# A nanobody against a Methanosarcina maturase-domain protein

The target was the group II intron maturase-specific domain-containing protein from Methanosarcina.

Target sequence: MILSKEWINSDRVEAVLDVVGLEFNKEKTYVGNAVNGFEFVGFYFQEIIDENGLERNIKIIPTEGSIEKVIEIIESIVSAEKSNFDDKNKNRAYNSIIKNISKVLDPWVNYYKHTDYAAGLERIEQSVNKRIKEFT

Starting nanobody, numbered sequentially rather than by an antibody scheme: QVQLVESGGGLVQPGGSLRLSCAASRSLDKRYSMGWYRQAPGKERESVASHYPYGYALYADSVKGRFTISRDNAKNTVYLQMNSLKPEDTAVYYCTTLNTYTGEQSWGQGTQVTVSS

All structures and binding effects described here were computed, not measured.

## CDR2 and CDR3 along the target's Ser76 helix

The first mutant was Tyr52Arg + Leu98Ala + Gln105His. In the starting design, the initial baseline, CDR2's Tyr52 rested against target Ser76 and Ile77. In CDR3, Leu98 covered target Ser79 and Ala80, and Gln105 grazed Ser83 and Asn84. The model indicated a weaker interface. It could not place the mutant reliably, but adding charge and removing nonpolar bulk plausibly suited this uncharged patch poorly.

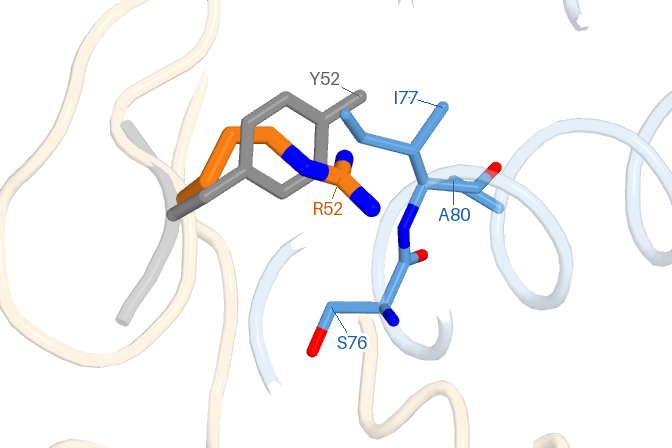
Tyr52Arg is overlaid on the baseline pose near target Ser76, Ile77 and Ala80, with the old side chain gray, the new one orange and target residues blue. Throughout, dashed lines are the polar contacts of just the one model drawn; a bond that most other predictions lack is treated as absent in the text.

Pro53Thr + Gly103Gln replaced a CDR2 proline lying against target Ser76 and a CDR3 glycine brushing target Ser83. The prediction was a probable impairment. No dependable binding arrangement emerged. Proline restricts a backbone and glycine permits unusual turns, so either replacement could have reshaped its loop.

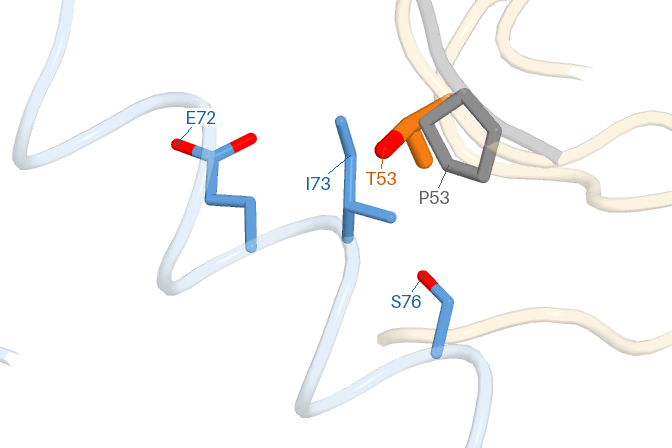
Pro53Thr is shown with target Glu72, Ile73 and Ser76.

Tyr101Trp + Gly103Ser changed the same glycine, along with a CDR3 tyrosine that had no lasting target contact. Against the baseline, it likely tied on predicted binding, and it was not kept. Trp101 found no steady partner and Ser103 still only brushed target Ser83, suggesting tolerance at the interface's edge.

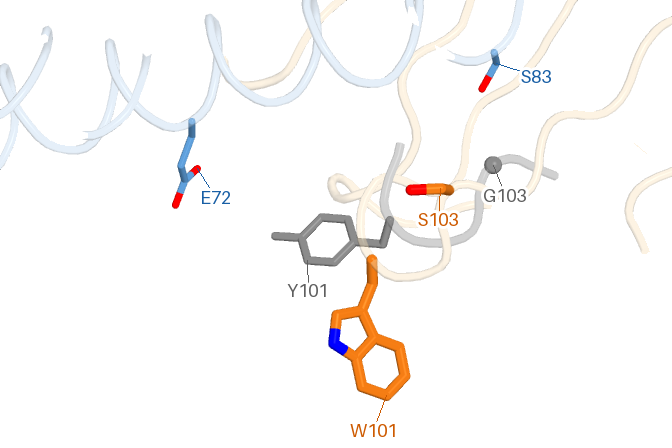
Tyr101Trp + Gly103Ser is shown with target Glu72 and Ser83.

Next came Lys30Val + Tyr54Phe + Thr100Val. CDR1's Lys30 had grazed target Glu72, and CDR3's Thr100 had touched target Ser76. CDR2's Tyr54 had lain across target Lys69, Glu72 and Ile73, hydrogen-bonding to the glutamate. The replacements compromised predicted affinity, and the pose became uncertain. Each removed a polar group, and losing the Tyr54 hydroxyl may have left Glu72 without its partner.

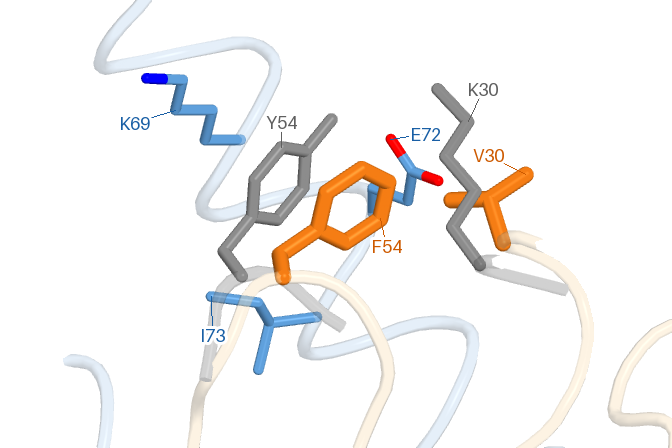
Lys30Val + Tyr54Phe is overlaid on the baseline pose near target Lys69, Glu72 and Ile73.

Tyr52Phe + Leu98Met + Gly103Ile altered the residues facing target Ser76 and Ile77, Ser79 and Ala80, and Ser83, respectively. In the calculation it appeared to impair binding. The new contacts could not be established, so the missing hydroxyl, the more flexible methionine and the bulky isoleucine all remained possible causes.

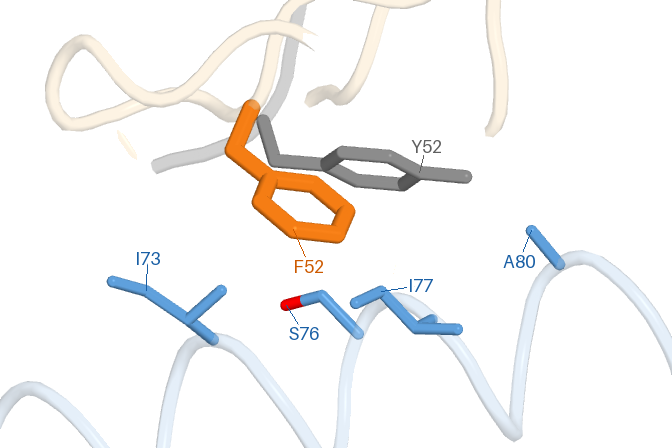
Tyr52Phe is overlaid on the baseline pose near target Ser76, Ile77 and Ala80.

## CDR2 between target Ser76 and Lys103

Tyr52Trp + Pro53Thr changed two neighbors that both leaned on target Ser76. The model suggested a weakened interface and offered no trustworthy pose. Tryptophan may have been too large, although Pro53Thr had also been part of an earlier losing mutant.

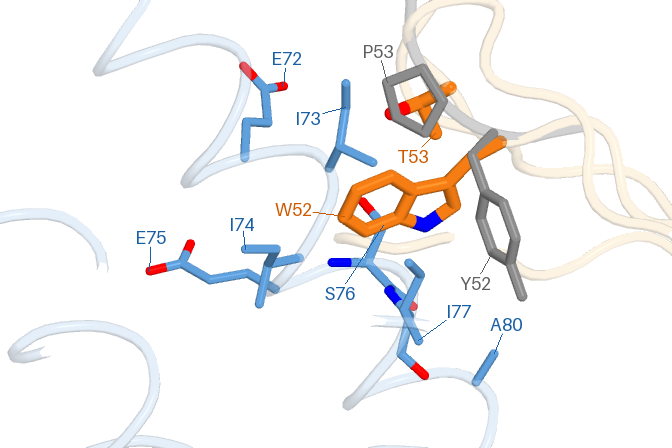
Tyr52Trp + Pro53Thr is overlaid on the baseline pose near target Ile73, Ser76 and Ile77.

Tyr52Gln + Leu58Asp + Thr100Ile replaced two residues touching target Ser76, plus CDR2's Leu58, which nestled against target Ile77, Asn100 and Lys103. The computed verdict was probable impairment, with the complex left unresolved. Aspartate could in principle pair with Lys103, but stripping water from its charge beside Ile77 may have been costly.

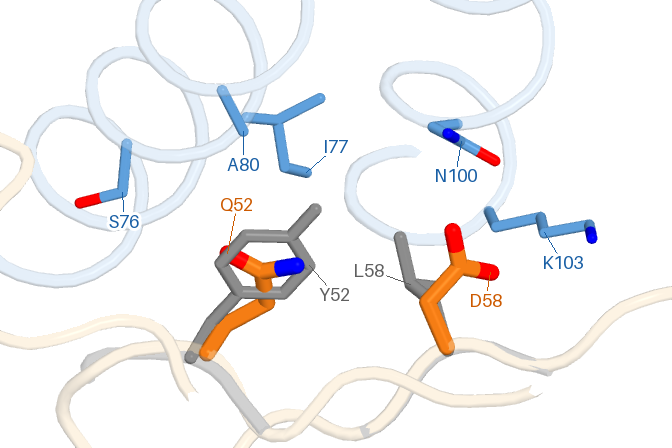
Tyr52Gln + Leu58Asp is overlaid on the baseline pose near target Ile77, Asn100 and Lys103.

Tyr52His + Leu58Ile changed both residues that touched target Ile77. Against the baseline, it likely lost on predicted binding. No convincing placement was found. Histidine is smaller and more polar than tyrosine, and isoleucine branches nearer the backbone than leucine, so the fit here may have depended on exact shape.

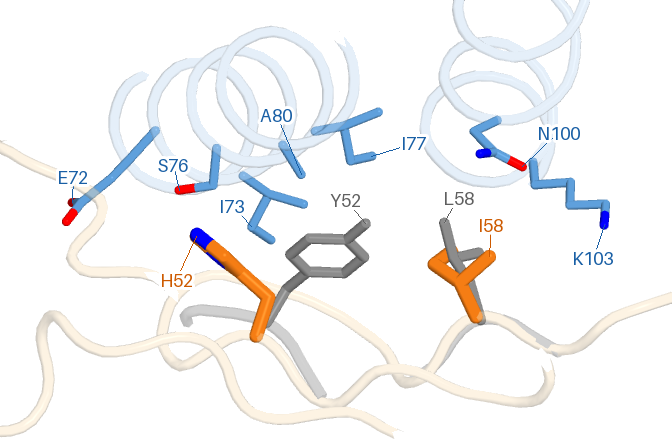
Tyr52His + Leu58Ile is overlaid on the baseline pose near target Ser76, Ile77 and Asn100.

## The loops facing target Lys69 to Ser83

Ser33Val + Pro53Leu + Tyr54His replaced a CDR1 serine without steady contacts, the proline on target Ser76 and the tyrosine bonded to target Glu72. The combination boosted predicted affinity and became the baseline.

Val33 now grazed target Ser76 and Ala80, and Leu53 stayed against Ser76. His54 kept the tyrosine's contacts, including the hydrogen bond, which a histidine ring can donate and a phenylalanine ring cannot. Binder Leu58 lost contact with target Ile77. Extra nonpolar surface along the helix may have helped, but no single replacement could be credited.

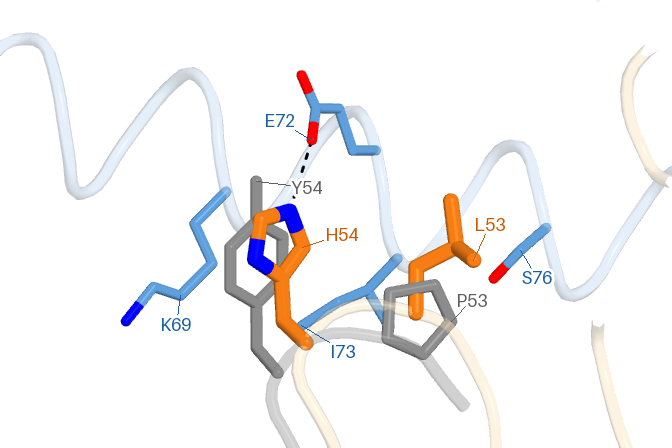
Pro53Leu + Tyr54His is shown with target Lys69, Glu72, Ile73 and Ser76.

Met34Val + Leu98Tyr changed a CDR1 residue with no stable target contact and the leucine over target Ser79 and Ala80. It appeared to improve modelled binding and was carried forward.

Val34 made no steady contact either, but Tyr98 retained the leucine's partners and reached target Ser83. Elsewhere, binder Val33 settled onto target Ala80, and binder Tyr52 gained a hydrogen bond to target Glu81. The longer aromatic side chain probably covered more of the helix, though either replacement might have adjusted the neighboring loops.

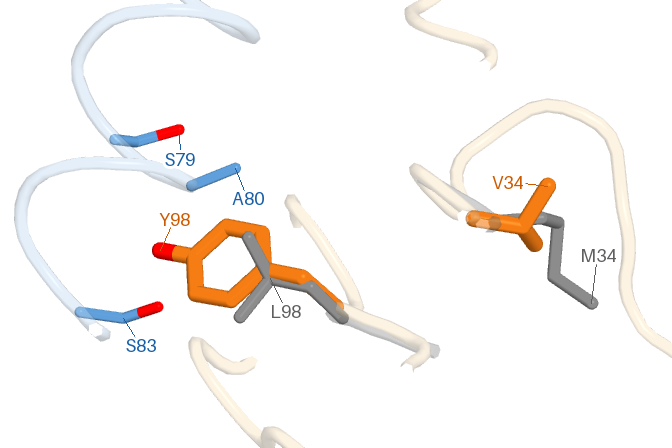
Met34Val + Leu98Tyr is shown with target Ser79, Ala80 and Ser83.

## CDR2 and its surroundings

Tyr52Arg + Tyr59Gly replaced the tyrosine now bonded to target Glu81 and another whose backbone bonded to target Lys103. The model pointed to a much weaker interface, without a reliable pose. Arginine might have paired with Glu81, but perhaps could not reproduce the ring's packing. Glycine retained the backbone bonding groups yet may have loosened the strand.

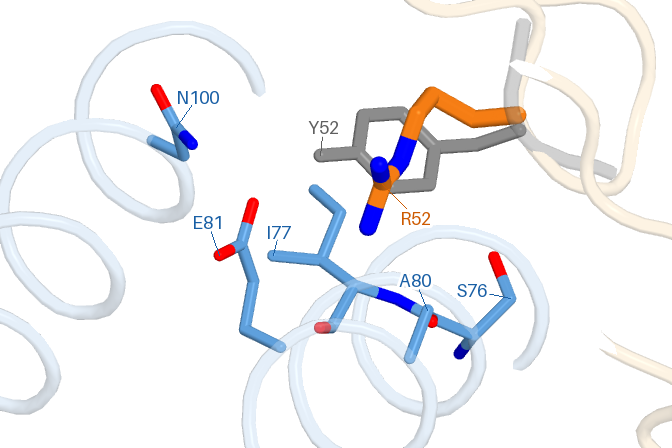
Tyr52Arg is overlaid on the baseline pose near target Ser76, Ile77 and Glu81.

Gly55Asp + Tyr101Arg altered CDR2 and CDR3 positions that lacked persistent target contacts. The prediction was a probable improvement, and this mutant became the baseline. Neither new residue engaged the target steadily, and binder His54 lost its packing against target Glu72 while keeping the hydrogen bond. The contacts did not explain the gain.

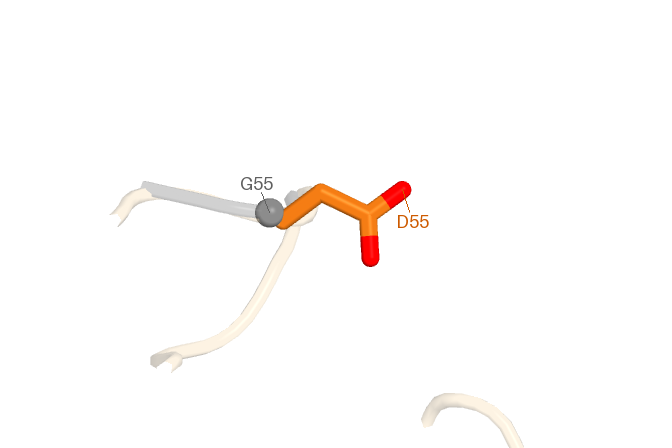
Gly55Asp is shown with no target residue close enough to draw.

Tyr52Lys + Tyr59Leu again changed the partners of target Glu81 and Lys103. Against the baseline, it likely lost heavily on predicted binding. Its position on the target was uncertain. As with arginine, a flexible cation may have been a poor substitute for a ring lying on target Ser76 and Ile77, although Leu59 could have contributed.

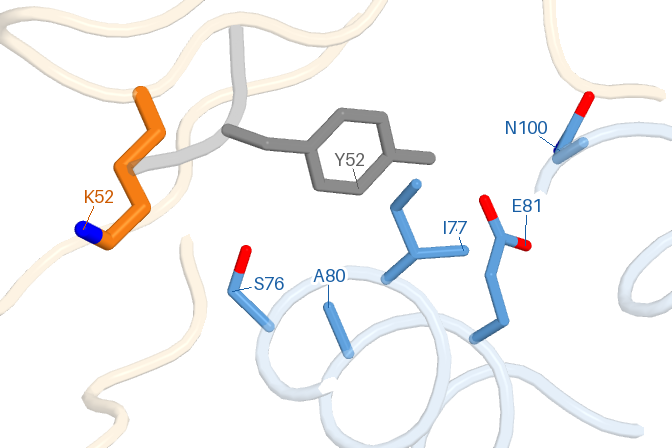
Tyr52Lys is overlaid on the baseline pose near target Ser76, Ile77 and Glu81.

Tyr52Arg + Tyr56Val replaced that same ring and a CDR2 tyrosine resting on target Ile73 and Val104. The pair severely compromised predicted affinity, leaving no dependable contacts to inspect. Valine is hydrophobic but may have been too short to reach that nonpolar patch, compounding the change at position 52.

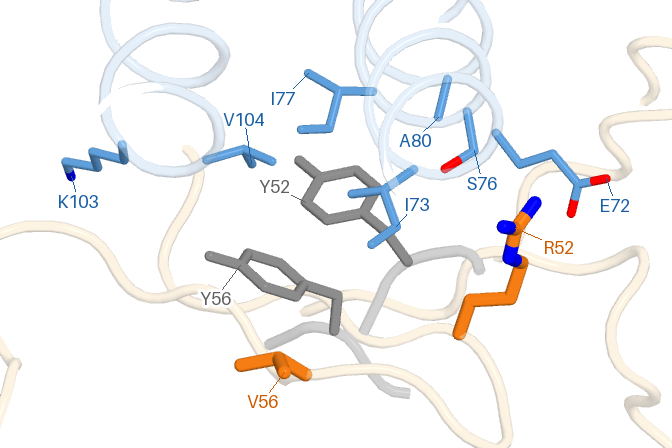
Tyr52Arg + Tyr56Val is overlaid on the baseline pose near target Ile73, Ile77 and Val104.

Leu53Pro + His54Tyr + Tyr98Phe restored two starting residues and removed a hydroxyl. Leu53 had touched target Ser76 and hydrogen-bonded to it through the backbone, His54 had bonded to target Glu72, and Tyr98 had covered target Ser79, Ala80 and Ser83. The mutant appeared to impair computed binding.

Phe98 kept the same partners and Tyr54 bonded to and lay against Glu72. However, Pro53 touched Ser76 without the backbone bond, and binder Tyr52 lost its bond to target Glu81. With packing largely preserved, those missing hydrogen bonds offered a plausible explanation.

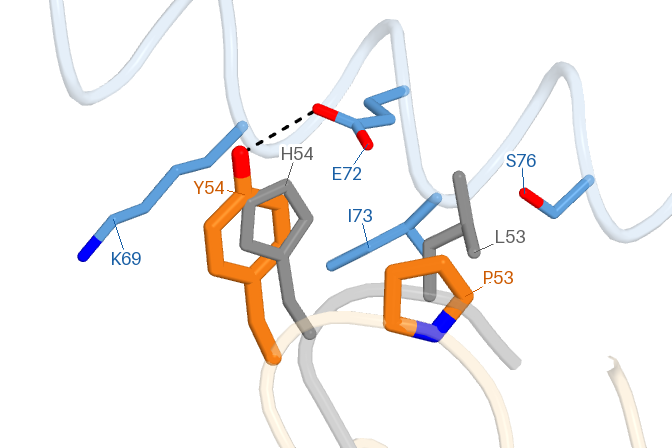
Leu53Pro + His54Tyr is shown with target Lys69, Glu72, Ile73 and Ser76.

Tyr52Ser + Leu53Met changed both CDR2 residues on target Ser76. The model predicted a greatly weakened interface and could not settle on a pose. Serine kept a hydroxyl, but was probably too short to cover target Ile77 or reach Glu81. Methionine's share could not be separated.

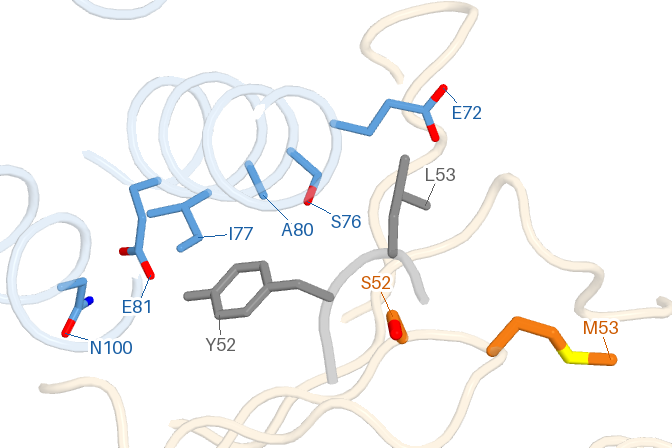
Tyr52Ser + Leu53Met is overlaid on the baseline pose near target Ser76, Ile77 and Glu81.

## The interface as a whole

The best design carried Ser33Val + Met34Val + Pro53Leu + Tyr54His + Gly55Asp + Leu98Tyr + Tyr101Arg. Its predicted binding was far better than the starting nanobody's, with moderate confidence in the modelled interface.

Final sequence: QVQLVESGGGLVQPGGSLRLSCAASRSLDKRYVVGWYRQAPGKERESVASHYLHDYALYADSVKGRFTISRDNAKNTVYLQMNSLKPEDTAVYYCTTYNTRTGEQSWGQGTQVTVSS

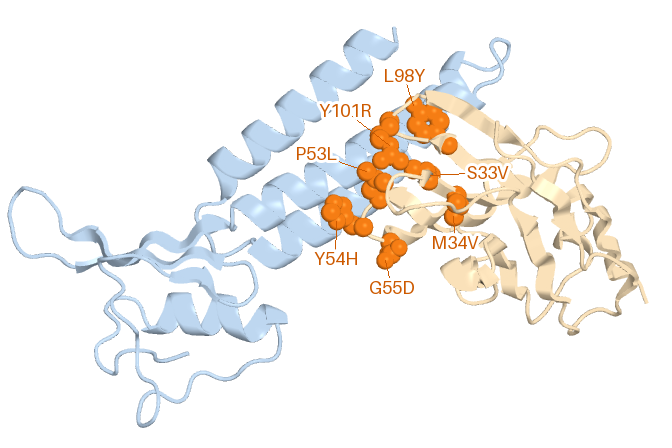
The final complex is shown with the target pale blue, the binder pale orange and side chains that differ from the start as orange spheres.

The predictions favored aromatic and nonpolar side chains along the target's helical face, with hydrogen-bond donors for its glutamates. Binder Tyr52 supplied both, covering target Ser76 and Ile77 and bonding to Glu81. Position 54 suited a ring able to bond to target Glu72, while Tyr56 covered target Ile73 and Val104. Binder Val33, Leu53 and Tyr98, each introduced alongside other replacements, covered the target from Ser76 to Ser83.

Polar contacts completed the interface. Framework Glu44 formed a salt bridge with target Arg92, as did Asp61 with target Lys99 and Lys103, and Tyr37 bonded to target Asn84, though none of these was varied. Binder Gln105 bonded to target Ser83 and Asn84, and the Tyr59 backbone held target Lys103 beside binder Leu58.

Above all, the predictions favored keeping Tyr52: every mutant that replaced it fared worse, although none changed it alone. More tentatively, they argued against shrinking positions 56 or 98, removing the donor at 54, or replacing Leu58 or Tyr59.